Substitutions in an antibody Fv against a Brevibacillus DUF2007 protein

Our target is a DUF2007 domain-containing protein from Brevibacillus.

Here is its sequence: MDKSFYYSVDRSLVGQYRSMLELMKIPYVVETPVALLKDGANQVVIVFPNMPVKLYGMVRKLFKKDGLPYHK

And here is the starting antibody Fv, with its heavy (HC) and light (LC) chains each numbered sequentially: VH: EVQLVESGGGLVKPGGSLRLSCAASGFTISKYIMSWVRQTPEKRLEWVATIFTIHGFEYFPDSVQGRFTISRDNAKNSLYLQMNSLRAEDTAVYYCARYKRPSGTQVLASWGQGTTVTVSS VL: DIVMTQTPLSLSVTPGQPASISCKSSQSLELNNGNNYLNWYLQKPGQSPQLLIYLASKRFSGVPDRFSGSGSGTDFTLKISRVEAEDVGVYYCLQEAQLELTFGGGTKVEIK

The predicted pose of the binder on its target:
């Protein structure tokens, strides 16, 4: 999977986001950046590939904001 | 043991309202995607509503959109279906159902025993 | 909506003989990840539906191995290798490729 954008979410909510993304058939991966482990280990990132505008609209509604660019 | 027990069915006149309840045990209802599915007298199965785990995400088919709402009460570990402006075509056995995640995929798997709604003059 | 068509409408089977049920969808149920989002359920007399097969071919936990699912795209088949008395009831396919879930019309299986 290519990595295009991400959202930071509370670790306690990851399971709920995963369930909904899986039901919607939206590809994703969960990452735990080293910086988050040191400074605020209660968060993880959910990373998404490039996708059609219509599908991004569903993701944007789910998270209620735009994703941040994934730079690697 | 996962259990789902529906209640609140009955006889109601067209245009009336009815609230169905689904009491869950063996799991925390707020953590799972839940659906209502109904079975008509002709034995057809029809999806009626889905509620996501995150607030503000509920989905309905066109046939019930605007007439039915779905909600949870986490303190009672219960799911509800509020049915308004009922029609004869809404006559069915109503099941609540929970998704399971075998092999990392959401699958509609656990069903209750159903509650019967009859909409008749 | 994706229309799901099941055939036959009913099936009368001699005990111990195989049975085969077809489910066709109006659109492909295969998504970009290669998965086919087709489930099979059995509703025994007086009971609620129970899951048999998910992702077209995977048996759910506790389901006997005489049940198998196959197919991809728009054409799917449920097979029972040797029908037993406990297998009587109505079989339904369900597509989960979209949020708008749609079921097949059902296939009644009975012993003759």
């Amino acid at each position: 999977m290519d990595k295009s954008f991400y959202y930071s979410v509370d670790r306690s909510l990851v399971g709920q986001y995963r369930s909904m993304l899986e039901l919607m058939k939206i590809p994703y991966v969960v990452e735990t950046p080293v910086a988050l482990l040191k400074d605020g280990a209660n968060q993880v990132v959910i990373v998404f590939p490039n996708m059609p505008v219509k599908l991004y609209g569903m993701v944007r509604k789910l998270f209620k904001k735009d994703g941040l660019p994934y730079h690697k | 043991e996962v259990q789902l027990v529906e209640s609140g069915g009955g006889l109601v006149k067209p245009g009336g309202s009815l609230r169905l309840s689904c009491a869950a045990s063996g799991f925390t209802i707020s953590k799972y995607i839940m659906s209502w599915v109904r079975q008509t007298p002709e034995k057809r199965l029809e999806w009626v509503a889905t509620i996501f785990t995150i607030h503000g995400f509920e989905y309905f088919p066109d046939s019930v959109q605007g007439r039915f709402t779905i909600s949870r009460d986490n303190a009672k570990n219960s799911l509800y279906l509020q049915m308004n402006s009922l029609r004869a075509e809404d006559t069915a056995v109503y099941y609540c159902a929970r998704y399971k995640r075998p092999s990392g995929t959401q699958v509609l798997a656990s069903w209750g025993q159903g509650t019967t709604v009859t909409v008749s003059s | 909506d994706i229309v799901m068509t099941q055939t036959p409408l009913s099936l009368s089977v001699t005990p111990g003989q195989p049975a085969s049920i077809s489910c066709k969808s109006s659109q492909s149920l295969e998504l970009n990840n290669g998965n086919n989002y087709l489930n099979w359920y059995l509703q025994k007399p007086g009971q609620s539906p129970q899951l048999l097969i998910y992702l077209a071919s995977k048996r759910f936990s506790g389901v006997p191995d005489r049940f198998s699912g196959s197919g991809s795209g728009t054409d799917f088949t449920l097979k029972i290798s040797r029908v037993e008395a406990e297998d009587v009831g109505v079989y339904y396919c369900l597509q989960e490729a979209q949020l708008e879930l749609t079921f097949g019309g059902g296939t009644k299986v009975e012993i003759k």

Every structure and every verdict on binding that follows is computed rather than measured.

We begin with LC Y37→L in CDR-L1, where the tyrosine rests against the target's K25. When this substitution is introduced, the predicted complex is much weaker than that of the starting design, our reference. No reliable pose emerges, but leucine may be a poor replacement for a broad ring beside lysine.

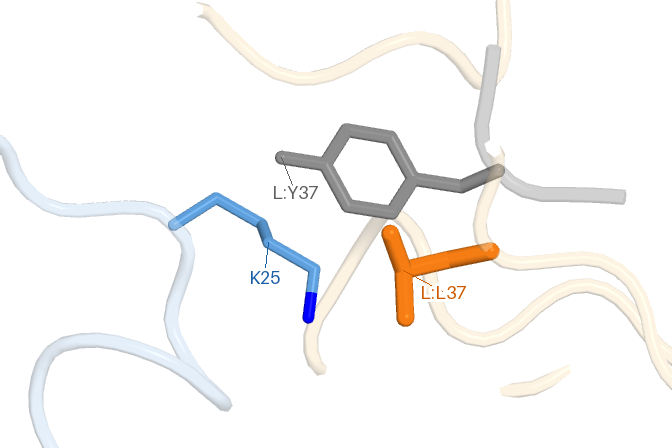
LC Y37→L beside target K25, with the old side chain in gray, the new one in orange and the target in blue. Here and below, any dashes link polar atoms that lie close in one sampled model; the discussion ignores those that don't recur across predictions.

Next comes HC F52→Y in CDR-H2, where phenylalanine touches the target's M20, L23 and M24. This leaves the Fv a far weaker predicted binder. Its placement is uncertain, though a hydroxyl is plausibly costly to bury among such greasy side chains.

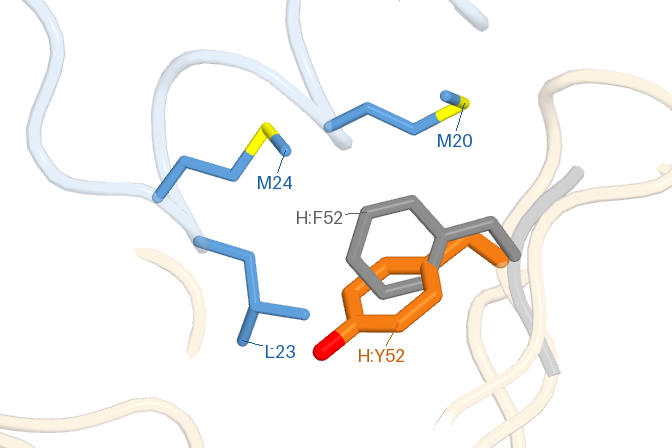
HC F52→Y, overlaid on the reference pose, with target M20, L23 and M24.

Now take HC R101→H in CDR-H3. The arginine forms a salt bridge with target E22, while lying near the like charge of target R18. In predicted binding, the variant is impaired. We get no dependable pose, but a shorter, mostly neutral histidine would probably forfeit the bridge.

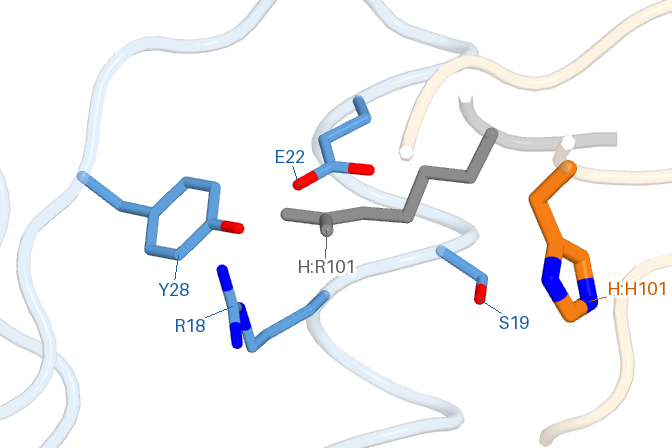
HC R101→H with target R18, S19, E22 and Y28.

Back in CDR-H2, HC T53→R replaces a threonine that touches target Q16 and hydrogen-bonds to its backbone. Here we have a variant that falls far below the reference in computed binding. It finds no clear position on the target, perhaps because arginine is too large to sit so near the helix.

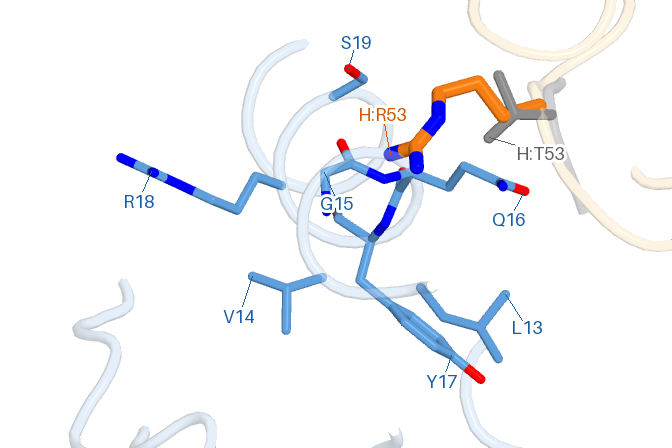
HC T53→R, overlaid on the reference pose, with target residues L13 through S19.

The following step is HC G104→F, at a CDR-H3 glycine that only grazes target E22. This form is expected to grip much less tightly, so the starting design remains our reference. Without a trustworthy structure, we can only suspect that the loop needs glycine's flexibility or lacks room for a ring.

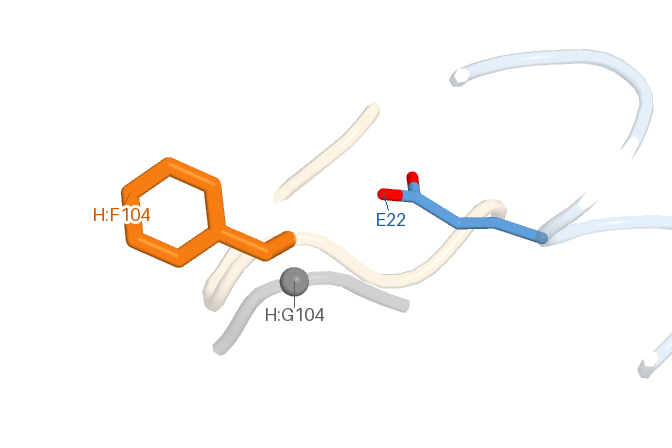
HC G104→F near target E22.

Now HC F52→L, HC T53→P and HC Q106→M arrive together. On the target, the phenylalanine covers M20, L23 and M24, and the threonine bonds to the Q16 backbone. The CDR-H3 glutamine lies along the target's S19, E22 and L23, hydrogen-bonding to E22. With all three introduced, the modelled complex is tighter, and this becomes the reference.

Leucine keeps only target M20, proline meets target Q16 and M20, and methionine retains the glutamine's neighbours. Both hydrogen bonds are gone, so a better nonpolar fit may outweigh them, although we cannot credit any one substitution.

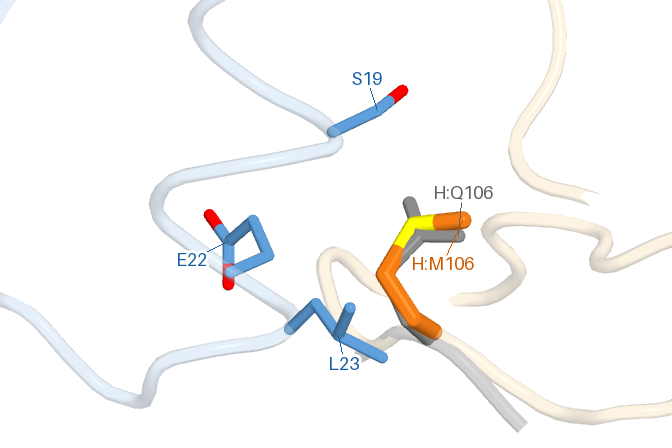
HC Q106→M with target S19, E22 and L23.

From there we try HC I33→G, HC F57→Y and HC Y99→R, one in each heavy-chain CDR. The isoleucine touches target S19 and L23, the phenylalanine target K61 and L62, and the tyrosine target L23. The combination leaves a much weaker predicted binder, with no settled pose. Stripping nonpolar cover from target L23 is one possible cause, but the three effects cannot be separated.

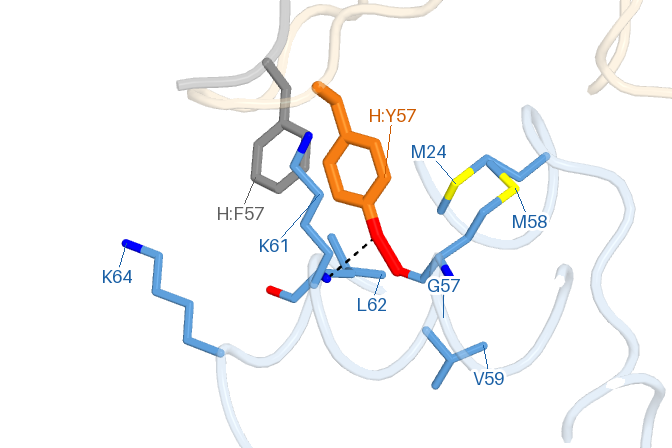
HC F57→Y with nearby target residues, including M24, K61 and L62.

LC Y37→V returns us to the tyrosine against target K25. Binding, as computed, is severely impaired, and the pose is again unresolved. Since leucine and valine both fare badly, the lysine probably benefits from the reach or flat face of tyrosine.

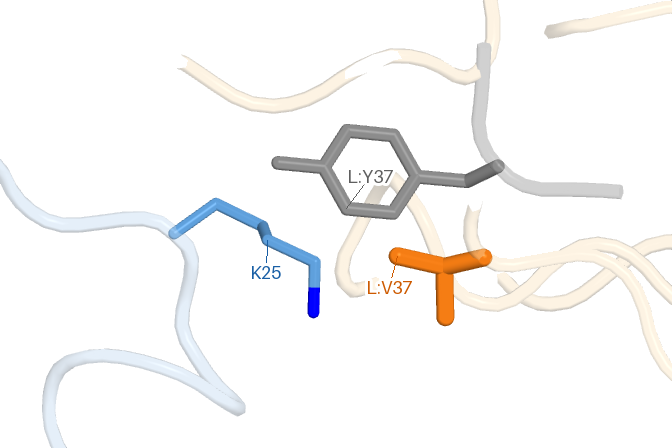
LC Y37→V beside target K25.

Consider HC I54→L in CDR-H2, where isoleucine currently touches just target M20. This variant outperforms the reference in predicted binding and takes its place. Leucine reaches the target's L13, Q16 and Y17 as well as M20. Nearby, HC K31 picks up target Q16, HC H55 target K64, and HC F57 target M24. Moving the side chain's branch one carbon outward seems to let the loop settle differently against the helix, with no added bulk.

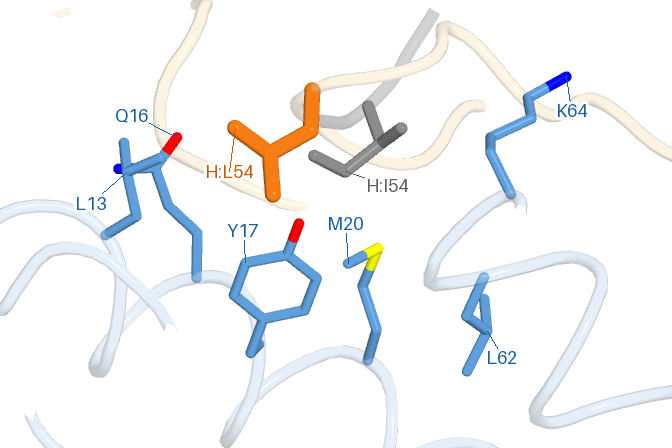
HC I54→L with target L13, Q16, Y17, M20, L62 and K64.

In the same loop, HC F57→I replaces the ring that now leans on target M24. The isoleucine form is predicted to grip more tightly, and we carry it forward. It contacts the target's K61 and L62, which the phenylalanine touched earlier. A compact aliphatic group may fit better against that leucine and the hydrocarbon stem of the lysine.

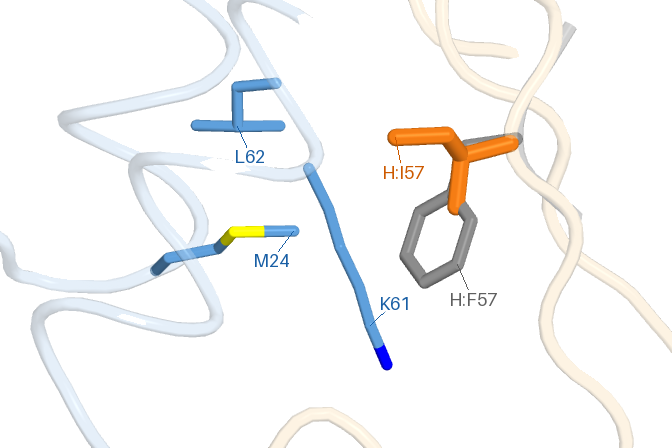
HC F57→I with target M24, K61 and L62.

Our next step combines HC K31→E, HC G56→A and HC Y99→W. The CDR-H1 lysine touches target Q16, the glycine has no consistent partner, and the tyrosine touches target L23. When these go in, the computed complex is about as tight as before, and the reference stays. Glutamate and tryptophan keep the same partners, and alanine finds none. That suggests tolerance at these sites, though opposing effects could cancel.

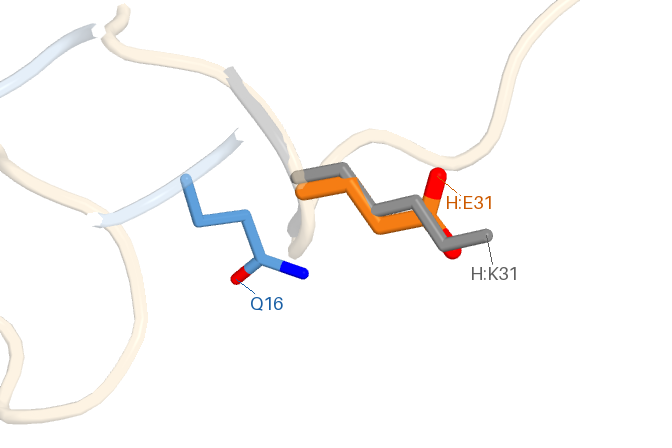
HC K31→E beside target Q16.

What about HC L54→Y, at the leucine lying among the target's L13, Q16, Y17 and M20? It makes the Fv a far weaker binder in the prediction. No convincing pose results, but a site that accepts isoleucine and prefers leucine may be too cramped for tyrosine.

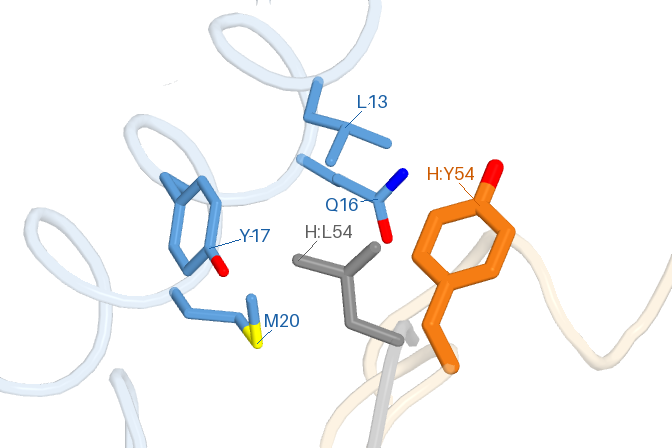
HC L54→Y with target L13, Q16, Y17 and M20.

Then we have HC I33→V, HC P53→R and HC Y99→F. The isoleucine contacts target S19 and L23, the proline target Q16 and M20, and the tyrosine target L23. For predicted binding, this variant is greatly impaired. Valine now touches target M20 and L23, and phenylalanine keeps L23, but arginine merely brushes the proline's partners.

Elsewhere, HC I57 gains target K64, and HC E58 and HC Y59 form hydrogen bonds with target K61 and M58 respectively, while HC K31 loses target Q16 and HC L54 loses target L13. The loop appears to shift. Arginine is the natural suspect, given its earlier result alone, but this step does not isolate it.

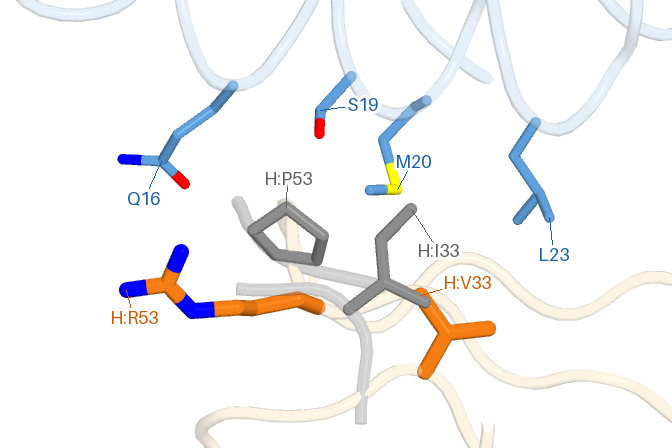
HC I33→V and HC P53→R with target Q16, S19, M20 and L23.

Over in CDR-L3, LC E96→T changes a residue whose backbone hydrogen-bonds to target K25. This version roughly matches the reference in modelled binding and is not adopted. Threonine keeps the bond, presumably because a main-chain interaction asks little of the side chain.

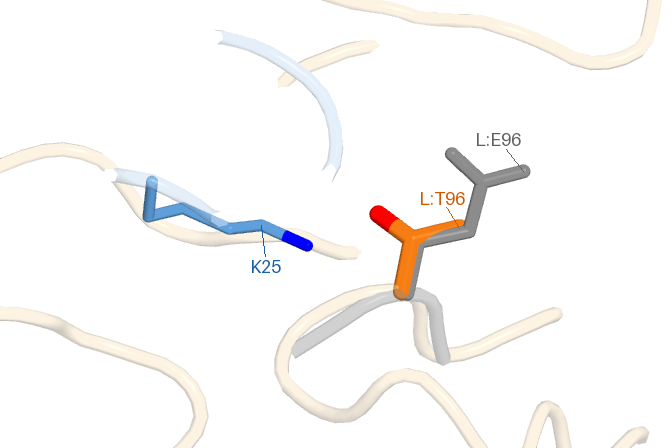
LC E96→T beside target K25.

With HC L52→Y, we replace the leucine resting on target M20. The tyrosine form is expected to hold the target far less tightly. It does reach the target's M20, L23, M24 and L62, and HC I33 gains M20, but HC I57 loses target K61 and LC L99 loses target L23. Touching more residues evidently need not mean fitting better. Because tyrosine also fares badly against phenylalanine here, its hydroxyl is a likely liability.

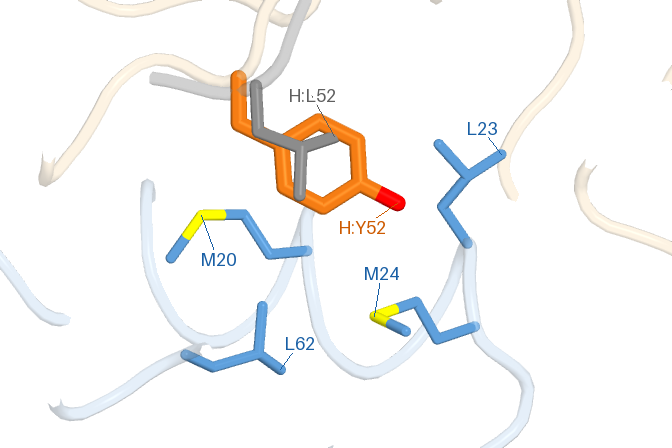
HC L52→Y with target M20, L23, M24 and L62.

HC Y59→F removes the hydroxyl from a CDR-H2 ring lying against target M24. Predicted binding is essentially unchanged, so we keep the tyrosine. Phenylalanine makes the same contact, which suggests that the ring does the work.

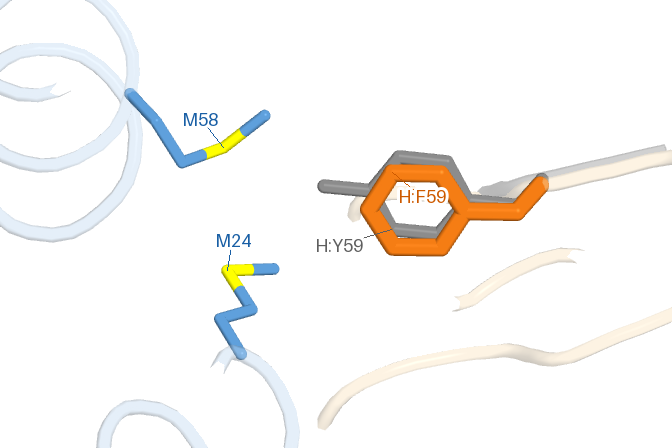
HC Y59→F with target M24 and M58.

We turn to HC P53→H, at the proline against target Q16 and M20. This variant falls far short of the reference in predicted binding. Histidine keeps both partners and hydrogen-bonds to the Q16 backbone, while HC H55 bonds to target Y17 and HC I33 gains target M20. Yet HC K31 loses target Q16 and HC L54 loses target L13, just as in the combination containing HC P53→R. A larger residue here probably unseats its neighbours, at a cost the new bonds cannot repay.

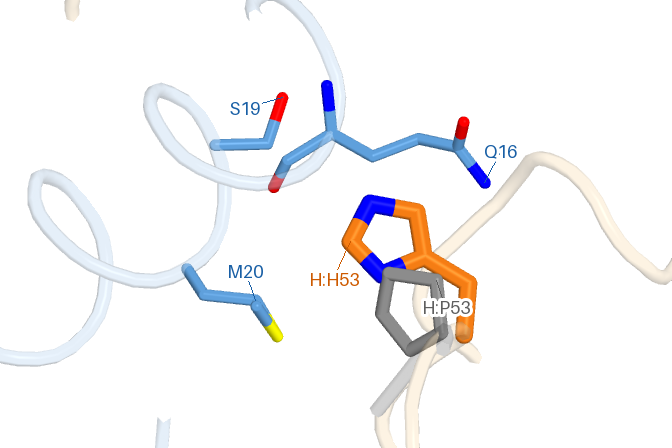
HC P53→H with target Q16, S19 and M20.

The best design overall therefore carries HC F52→L, HC T53→P, HC I54→L, HC F57→I and HC Q106→M, and is predicted to bind far better than the start, with a confidently modelled interface.

Its sequence is: VH: EVQLVESGGGLVKPGGSLRLSCAASGFTISKYIMSWVRQTPEKRLEWVATILPLHGIEYFPDSVQGRFTISRDNAKNSLYLQMNSLRAEDTAVYYCARYKRPSGTMVLASWGQGTTVTVSS VL: DIVMTQTPLSLSVTPGQPASISCKSSQSLELNNGNNYLNWYLQKPGQSPQLLIYLASKRFSGVPDRFSGSGSGTDFTLKISRVEAEDVGVYYCLQEAQLELTFGGGTKVEIK

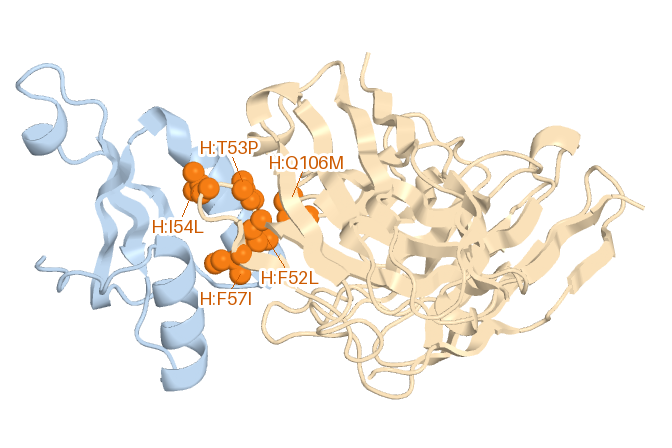
The whole final complex, with the target in pale blue, the binder in pale orange and the side chains that differ from the start as orange spheres.

So what does this target want? The predictions favor compact nonpolar side chains in CDR-H2 against its helices: leucine at HC 52 on target M20, proline at HC 53 on target Q16 and M20, leucine at HC 54 reaching target L13 and Y17, and isoleucine at HC 57 on target K61 and L62. Methionine at HC 106 joins HC I33, an aromatic ring at HC 99 and LC L99 around target L23. The gains at HC 54 and HC 57 are shown individually, whereas HC 52, HC 53 and HC 106 improve on the start only as a group.

Around that core, the predictions favor keeping arginine at HC 101 for target E22, tyrosine at LC 37 for target K25, and glycine at HC 104. They tolerate threonine at LC 96 and phenylalanine at HC 59. They argue against tyrosine at HC 52 or HC 54, large polar residues at HC 53, and smaller aliphatic residues at LC 37. On this surface, a snug fit appears to matter more than extra bulk or extra hydrogen bonds.